# Designing a Minibinder Against a SET-Domain Lysine Methyltransferase

The target is a SET domain-containing protein-lysine N-methyltransferase.

Target sequence: MDSSKIQLKKTKKYGLGVFASKPIKKGEVLAEFDGKIYDEDFEDWTTDLQNHTVQCGPERWRDSKGWARYFNHSCEPNCGIRGLYKIVAMRDIKKGEHLTWDYEMTEKSDWWRMRCRCGSPLCRKRIGNFENLPEERRQSYRGFISWWLTHEKKVRK

Starting minibinder sequence: MSAEEIVLEWAKQQGFKVDGNIATNLKTGDRVRVYKVKFSPSKKDPDYRVIRTPVENEDGDIWPIVLKVKKSVSASSITSSQALDRPPRKQ

Backbone model:
């Protein structure tokens, strides 16, 4: 993981985001969710935890102590997920690009939905559940969808 | 008190004006709808019940709020570390 190629910036409209400070090659690991893992029995959720954890199983979410929590969603992302916790470049990325991933690469929930303002012509407007991701989009993300969604029957709880 | 009544009372404690199941932040004008949910027992604290309730704002965001409340319910026993008007992950 090489944080020398990423930079935290204020966006004009949406708060903090992560941007490429140098060119990044396809497949480079940019950040990782490395914090505490929470399950459905956790009762002391904060807004911060709810907003910054990634789903890693049917009833499991993981926090980040570092950069991963600041990556924003896009319906046309340049990053994806490898394994359960790694944010990786899906293509070569130029210096200055906003680094984003599609949150439906990890999320599958009926209790959570977020409006998307990414601006893409392919924007889904509302996102929150992998099951609603169109098949063509799922195919374009091959190799970059969280393992727990592609191997759900094999994921330990 | 019903689970909905407890959520709406908590919203008032957070500075919201409540009308039916709609809570309005008096400082910003932001509005959220509170859905009806049921109590569940706390698996951690036997003297408590847990309320999990999805809320929805005017933009159509939905997220769960989790409240803990003592089984002998009063407004002073309601706790949460979440904000009613802070939807998840902004663009």
């Amino acid at each position: 993981m090489d944080s020398s190629k990423i930079q935290l910036k204020k966006t004009k409209k949406y708060g903090l985001g992560v941007f490429a400070s140098k060119p990044i090659k396809k497949g480079e690991v940019l950040a990782e969710f490395d914090g505490k893992i929470y399950d459905e029995d956790f009762e002391d959720w904060t807004t911060d935890l709810q907003n910054h954890t990634v789903q890693c199983g049917p009833e499991r979410w993981r926090d980040s102590k570092g950069w991963a929590r600041y990556f924003n969603h896009s319906c046309e992302p340049n990053c994806g997920i490898r394994g359960l916790y790694k944010i990786v470049a899906m293509r070569d990325i130029k210096k200055g690009e906003h680094l984003t991933w599609d949150y439906e690469m990890t999320e599958k929930s009926d209790w959570w939905r977020m409006r998307c303002r990414c601006g893409s012509p392919l924007c889904r407007k509302r996102i929150g559940n992998f099951e609603n991701l169109p098949e063509e989009r799922r195919q374009s993300y091959r190799g970059f969808i969280s393992w727990w969604l592609t191997h759900e029957k094999k994921v330990r709880k | 008190m019903s689970a909905e009544e407890i959520v709406l009372e908590w919203a008032k404690q957070q500075g919201f004006k409540v009308d039916g199941n709609i809570a309005t932040n008096l400082k910003t004008g932001d509005r959220v709808r509170v859905y009806k949910v049921k109590f569940s027992p706390s698996k951690k604290d036997p003297d408590y019940r847990v309320i999990r309730t999805p809320v929805e704002n005017e933009d159509g965001d939905i997220w769960p709020i989790v409240l803990k409340v003592k089984k002998s319910v009063s407004a002073s026993s309601i706790t949460s570390s979440q904000a009613l008007d802070r939807p998840p992950r902004k663009q």

Every structure and every change in binding described below was computed, not measured.

## The C-terminal tail and strand 4

Design 1 carried R52N + P88S + Q91Y. It was predicted to bind more weakly than the starting design, which stayed the template. In strand 4, the side chain of Arg52 had hydrogen-bonded to the backbone of the target's Glu40 and Phe42; Asn52 made no lasting contact, perhaps because it is shorter. In the tail loop, Pro88 had rested on the target's Asn51 and Trp112, whereas Ser88 touched Gln50 and formed a backbone hydrogen bond to Trp112. Gln91 had lain against Tyr14 and His73, and Tyr91 lost both.

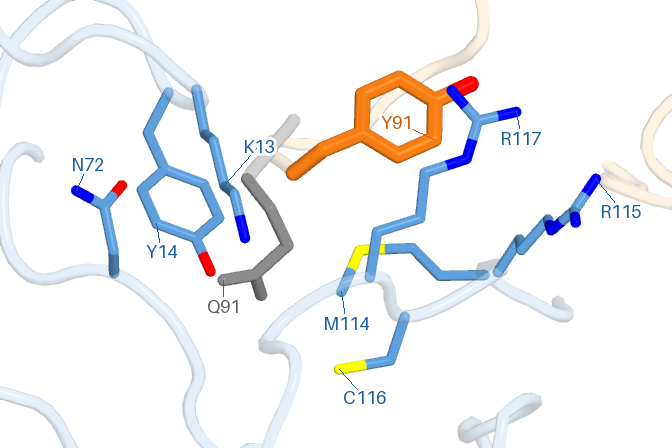
Close-up of Q91Y, with the old side chain in gray, the new one in orange and target residues, including Tyr14, Asn72 and Met114, in blue. Each close-up shows one of several predicted models, with close polar atoms joined by dashes; the discussion ignores those that don't recur across predictions.

Design 2 combined V50Y + R89L + Q91N. Predicted affinity decreased, so the template was unchanged. Tyr50, in strand 4, kept Val50's contact with the target's Glu43 and added a side-chain hydrogen bond to the backbone of Glu40. Leu89 gained a backbone hydrogen bond to Asn51, where Arg89 had made only slight contact. Asn91, however, reached only Asn72 and gave up Gln91's contacts with Tyr14 and His73. The shorter amide side chain may have cost reach, though the three substitutions cannot be separated.

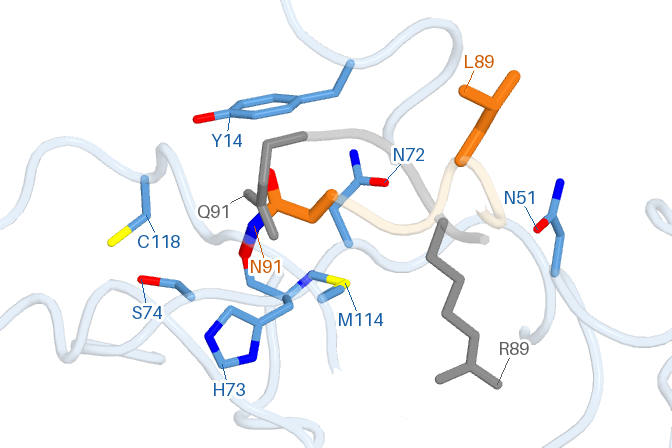
Close-up of Q91N and R89L beside the target's Tyr14, Asn51, Asn72 and His73.

## Strand 5 and the loop at position 82

Design 3 brought together G60Q + P64A + R86G. It was predicted to bind far worse, and the starting design remained the template. No reliable placement on the target came out of the modelling, so new contacts cannot be described. In the template, strand 5 offered a backbone hydrogen bond from Gly60 to the target's Arg113, while Pro64 lay against Trp111 and bonded through its backbone to Gln50. Arg86, in a loop, only grazed Thr47. One possible reason for the drop is that alanine gives Trp111 less surface than proline.

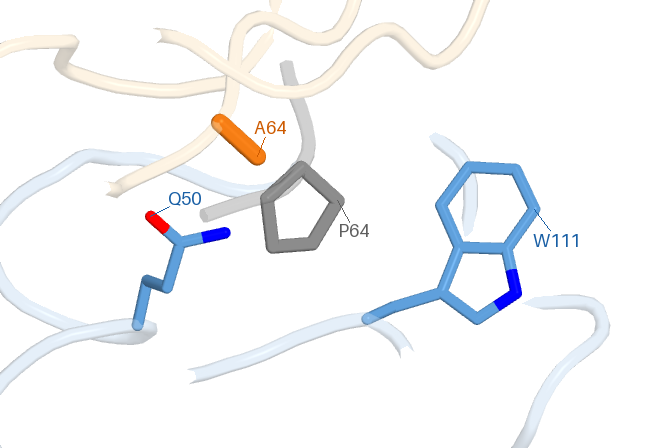
Close-up of P64A, laid onto the earlier design's pose, near the target's Gln50 and Trp111.

Design 4 tested E56K + Q82F + K90S. The combination was expected to reduce affinity sharply, and the template stayed put. Glu56, in strand 4, had formed a salt bridge with the target's Arg113; lysine there would set positive charge against positive charge, a likely contributor. Gln82 had touched Trp45 and Thr46 and hydrogen-bonded to Gln50, and Lys90 had sat loosely near Tyr14 and Asn72. The model gave no dependable pose to show what replaced these contacts.

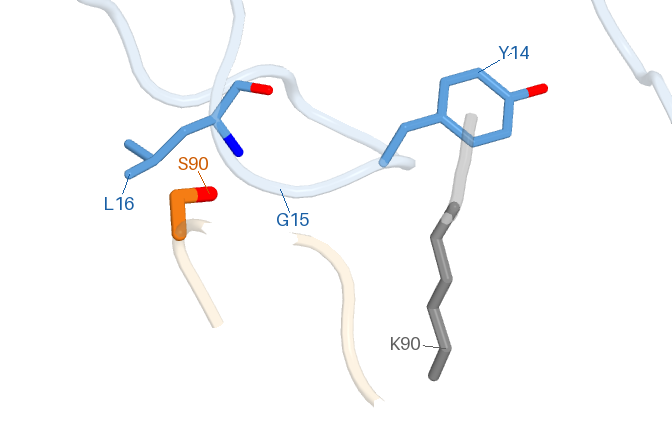
Close-up of K90S, laid onto the earlier design's pose, near the target's Tyr14, Gly15 and Leu16.

Design 5 carried I62L + S74D + Q82M. It was predicted to bind more tightly than the starting design and became the new template. Leu62, in strand 5, kept all of Ile62's contacts: the target's Trp111 and Arg113 beneath its side chain, and a backbone-to-backbone hydrogen bond with Arg113. Residue 74 touched nothing on the target before or after. Met82 exchanged glutamine's hydrogen bond to Gln50 for contact with Trp45, Thr46 and Gln50 together. A flexible, nonpolar side chain plausibly suits the tryptophan, but the gain belongs to the set.

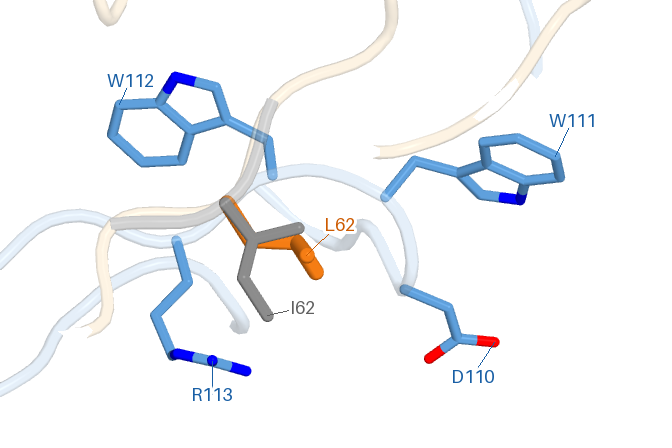
Close-up of I62L beside the target's Asp110, Trp111, Trp112 and Arg113.

## The lysine loop, strand 4 and the turn into strand 5

Design 6 introduced K44T + R52M + D59Q. Predicted affinity was essentially unchanged, and Design 5 was kept as the template. Lys44 had paired with the target's Asp44 and touched Glu43; Thr44 instead hydrogen-bonded to Glu43. Arg52 had paired with Glu59 while lying on Trp111, and Met52 kept only the tryptophan. Gln59 lost Asp59's salt bridge with Arg115 but stayed in contact with it and made a backbone hydrogen bond to Arg126. The retained and new contacts may have offset the lost charge pairs.

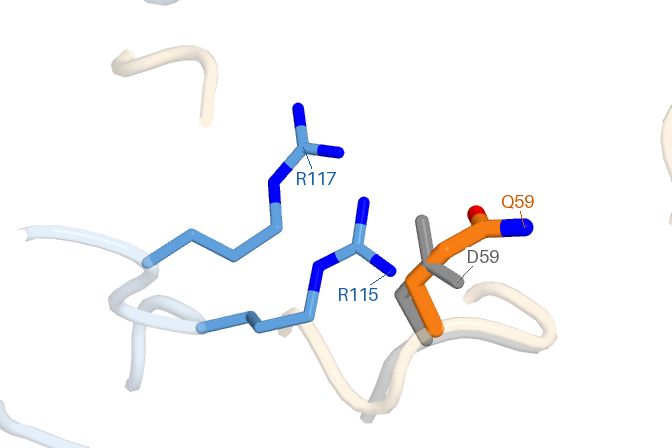
Close-up of D59Q beside the target's Arg115 and Arg117.

Design 7 paired E56L + K90E. It was predicted to bind far more weakly, leaving Design 5 as the template. Leucine cannot replace the salt bridge between Glu56 and the target's Arg113, which may account for part of the loss. Lys90, in the tail, had made only light contact with Tyr14, Asn72 and Tyr103, and its substitution reversed the charge. With no trustworthy pose, the two effects could not be told apart.

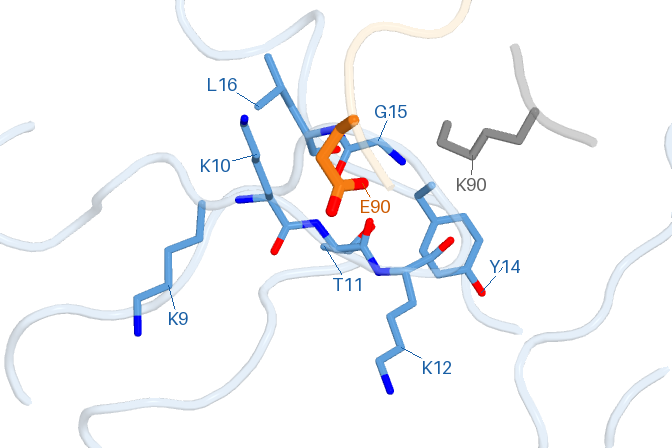
Close-up of K90E, laid onto the earlier design's pose, near the target's Lys10, Lys12, Tyr14 and Leu16.

Design 8 joined R52W + G60W + R86F, all three introducing aromatic side chains. Predicted affinity decreased greatly, and Design 5 remained the template. Arg52 had bridged to the target's Glu59 and covered Trp111, Gly60 had met Arg113 through its backbone, and Arg86 had leaned on Thr47. No settled complex emerged from the model. Tryptophan is much larger than glycine, so crowding at position 60 is a reasonable suspicion, but not an isolated cause.

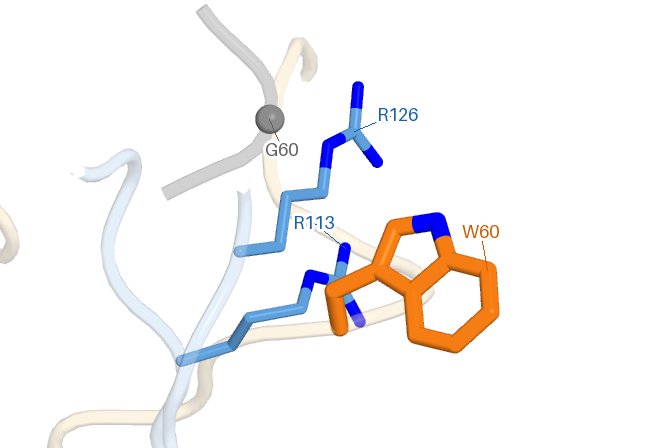
Close-up of G60W, laid onto the earlier design's pose, near the target's Arg113 and Arg126.

## The loops flanking the strands

Design 9 changed three loop positions: S40R + S81K + A83S. It was predicted to bind better than Design 5 and replaced it as the template. Arg40 came just within reach of the target's Glu40, which Ser40 had not touched; opposite charges may have helped slightly. Lys81 stayed on Thr46, as Ser81 had. Ser83 lost the backbone hydrogen bond that Ala83 had made to Thr47 and kept only a faint contact. These modest changes do not fully explain the improvement.

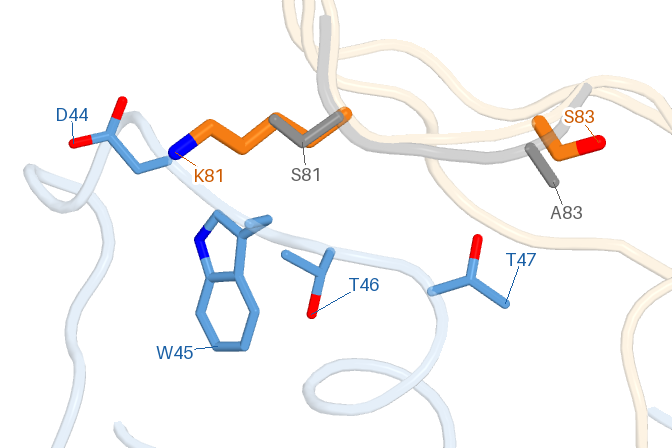
Close-up of S81K and A83S beside the target's Asp44, Trp45, Thr46 and Thr47.

Design 10 combined D61P + P87R + P88K. It was expected to reduce affinity severely, so Design 9 continued as the template. Asp61, in strand 5, had used its side chain to hydrogen-bond to the backbone of the target's Arg115. Proline has no polar side chain to do the same, which may have mattered. In the tail loop, Pro87 had brushed Asn51 and Pro88 had rested on it; the fate of their lysine and arginine replacements is unknown, since the pose was not reliable.

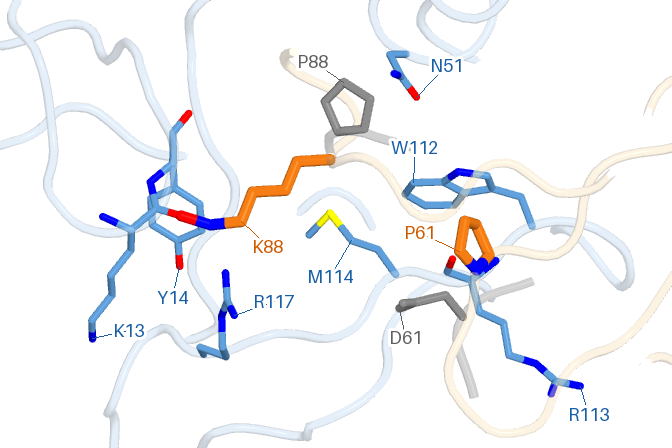
Close-up of P88K and D61P beside the target's Asn51, Trp112, Arg113 and Met114.

Design 11 tried K43R + D61P + M82F. It too was predicted to bind far worse, and the template did not change. Lys43 had formed a salt bridge with the target's Asp41 and a backbone hydrogen bond to Glu43; arginine preserves the charge, so charge alone would not predict a loss there. Pro61 again removed the acid facing Arg115's backbone, a plausible contributor. Met82 had touched Trp45, Thr46 and Gln50, but without a confident model the fit of Phe82 stayed unresolved.

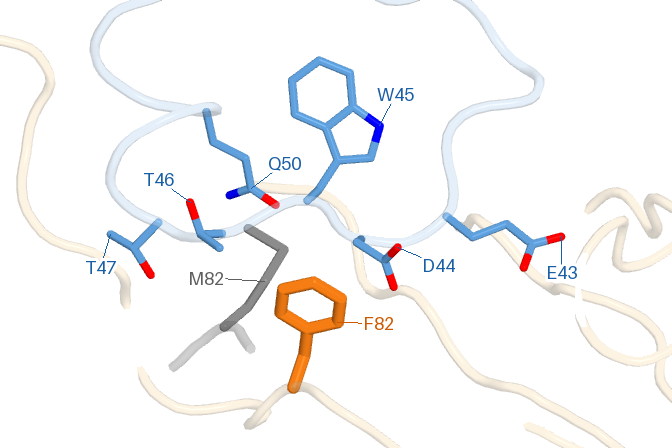
Close-up of M82F beside the target's Glu43, Trp45, Thr46 and Gln50.

Design 12 carried S72T + V73L. Predicted affinity increased, and this design became the template. Both residues sit in a loop that made no contact with the target, before or after. Elsewhere, Lys90 in the tail gained contact with the target's Tyr70 and Asn72. Whether the loop substitutions caused that shift is not evident from the contacts, so the reason for the improvement remains open.

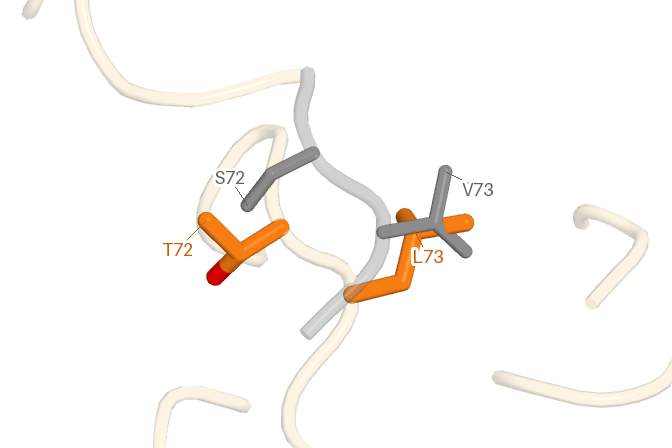
Close-up of S72T and V73L, with no target residue close enough to be drawn.

## Asp59, Asp61 and their neighbors

Design 13 held D61S + I65V + L67G, all in strand 5. It was predicted to bind much more weakly than Design 12, which stayed the template. Ser61 touched the target's Met114 but lost Asp61's hydrogen bond to the backbone of Arg115, perhaps because its side chain is shorter. Residues 65 and 67 met nothing on the target in either version. Nearby, Asp59 lost its salt bridge with Arg115, Val66 its contact with Glu43, and Lys68 its salt bridge with Asp44. New contacts from Lys38, Arg40 and Pro64 did not make up the difference.

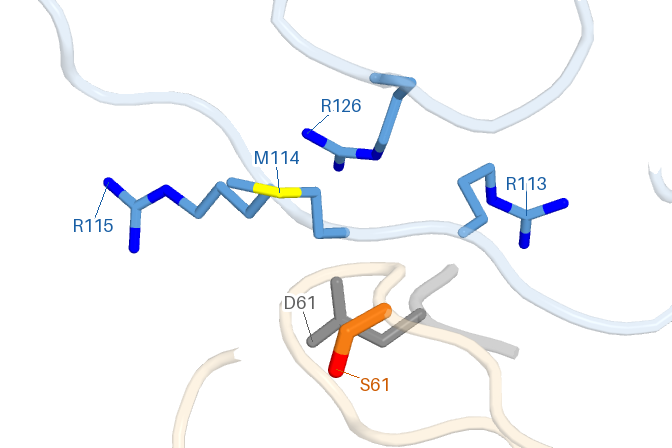
Close-up of D61S beside the target's Arg113, Met114, Arg115 and Arg126.

Design 14 put D59I + K81D together. Predicted affinity fell, and Design 12 was retained as the template. Ile59 still touched the target's Arg115 and kept the backbone hydrogen bond to Arg126, but could not form aspartate's salt bridge. Asp81 only skimmed Trp45, Thr46 and Thr47, where Lys81 had rested on Thr46. Its negative charge, close to the target's acidic Glu43 and Asp44, may also have been unwelcome. In the tail, Arg89 lost its contacts with Asn51.

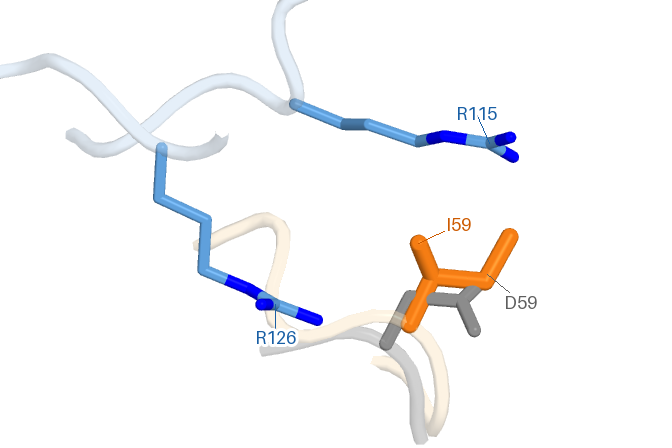
Close-up of D59I beside the target's Arg115 and Arg126.

Design 15 united P54I + D61S + R86K. It was predicted to bind worse, so the template held. Ile54, in strand 4, still covered the target's Trp111, and Lys86 only grazed Thr47. Ser61 once more swapped the hydrogen bond to Arg115's backbone for contact with Met114; losing the acid is a possible reason for the decline. Asp59 also lost its links to Arg115 and Arg126, and Leu62 its contact with Trp111, despite a new salt bridge between Arg40 and Glu43.

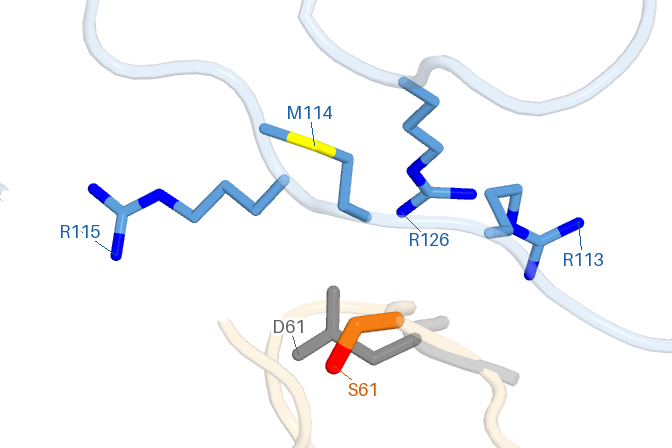
Close-up of D61S, from the design that also carried P54I and R86K, beside the target's Arg113, Met114, Arg115 and Arg126.

## Loop lysines and positions away from the target

Design 16 assembled K43V + K81I + K90H. A large drop in affinity was predicted, and Design 12 stayed in place. Val43 kept contact with the target's Asp41 and the backbone hydrogen bond to Glu43, but lost lysine's salt bridge, a likely cost. Ile81 still rested on Thr46. His90 hydrogen-bonded to Tyr103 and touched Asn72, yet gave up Lys90's hydrogen bond to the backbone of Arg69 and its contact with Tyr70.

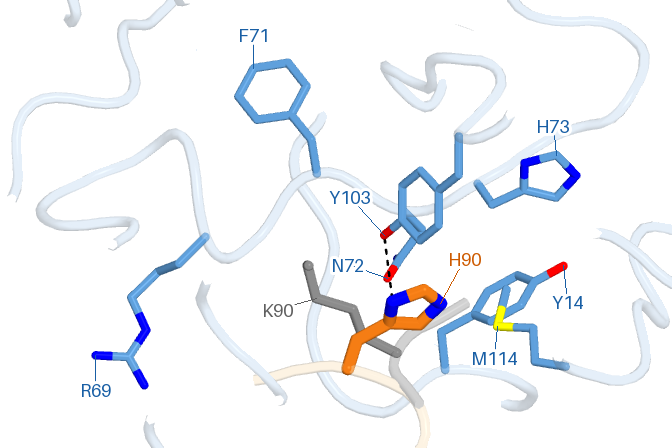
Close-up of K90H beside the target's Tyr14, Arg69, Asn72 and Tyr103.

Design 17 merged K44D + V50L + G60Q. It was predicted to bind far more weakly, and the template was not replaced. Lys44 had paired with the target's Asp44 and touched Glu43; an aspartate there would face like charge, which probably hurt. Val50 had also lain on Glu43, and Gly60 had held Arg113 through its backbone. The modelled complex was too uncertain to show how Leu50 or Gln60 behaved.

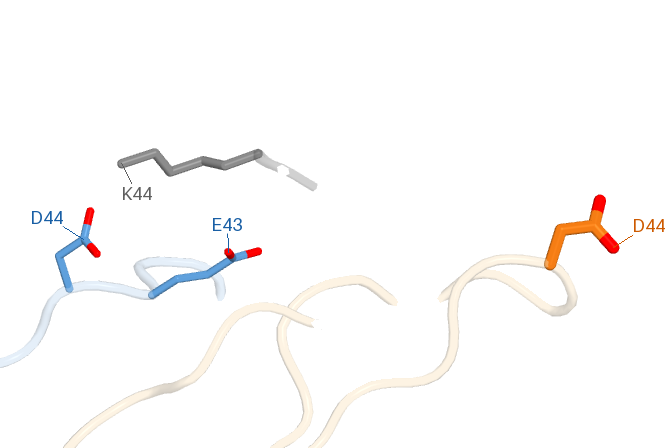
Close-up of K44D, laid onto the earlier design's pose, near the target's Glu43 and Asp44.

Design 18 contained A23L, in strand 2, + K36S, in a loop. It was expected to reduce affinity strongly, and Design 12 kept its place. Neither position touched the target in either version. Pro64 gained a backbone hydrogen bond to the target's Gln50, while Lys44 lost contact with Glu43 and Arg89 lost Asn51. The contacts do not show how such distant substitutions led to so large an effect.

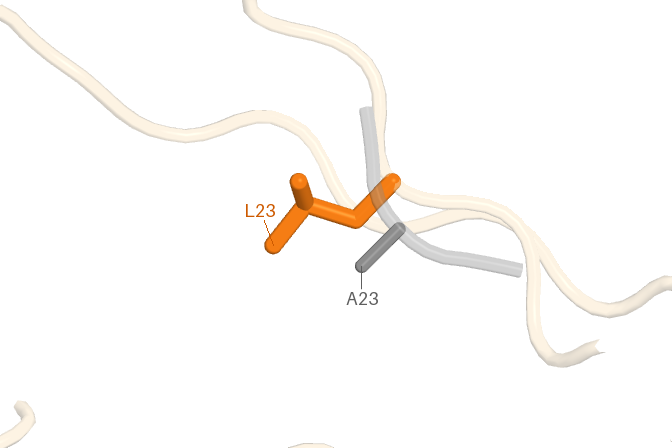
Close-up of A23L, with no target residue close enough to be drawn.

## The best design

Design 12 finished as the best of the series, predicted to bind far more tightly than the starting design. It carried S40R + I62L + S72T + V73L + S74D + S81K + Q82M + A83S.

Final sequence: MSAEEIVLEWAKQQGFKVDGNIATNLKTGDRVRVYKVKFRPSKKDPDYRVIRTPVENEDGDLWPIVLKVKKTLDASSITSKMSLDRPPRKQ

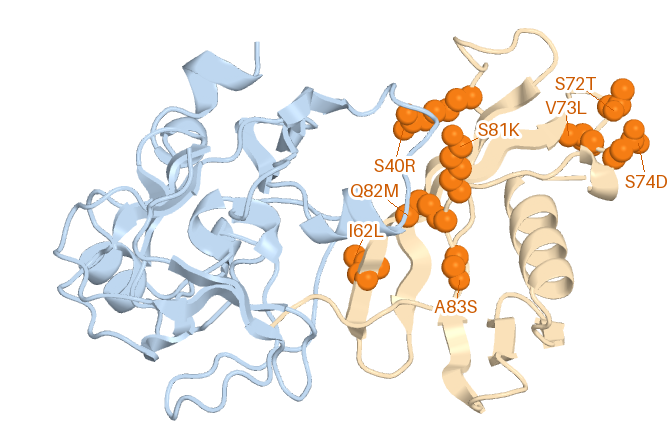
The whole final complex, with the target in pale blue, the binder in pale orange and the side chains that differ from the start as orange spheres.

## What this target wants from a binder

Every design changed several residues at once, so these lessons are what the predictions favor, not proof for any one position.

The target's acidic stretch, Asp41, Glu43 and Asp44, favors positive side chains at binder positions 43, 44 and 68. Position 44 tolerated threonine in a neutral combination, but aspartate appeared in a far weaker one. At 43, even arginine came with a large loss, so lysine is the safer choice.

The target's arginines favor acids. Glu56 faces Arg113, and both lysine and leucine there accompanied large losses. Asp61 reaches the backbone of Arg115, and designs with proline or serine were all weaker. Asp59 looks more forgiving: glutamine was neutral in company, while isoleucine came with a loss. Gly60 is best left alone, since glutamine and tryptophan both appeared in far weaker designs.

Trp111 favors a compact nonpolar cover from Pro54, Leu62 and Pro64. Near Trp45, Thr46 and Gln50, methionine at 82 came with a gain, and phenylalanine with large losses. Lysine at 81 is favored over aspartate or isoleucine.

In the tail, Lys90 is worth keeping, because serine, glutamate and histidine all came with large losses. Gln91 is also preferred to tyrosine or asparagine. Finally, positions that never touch the target still deserve caution: changes there accompanied both a gain and a large loss.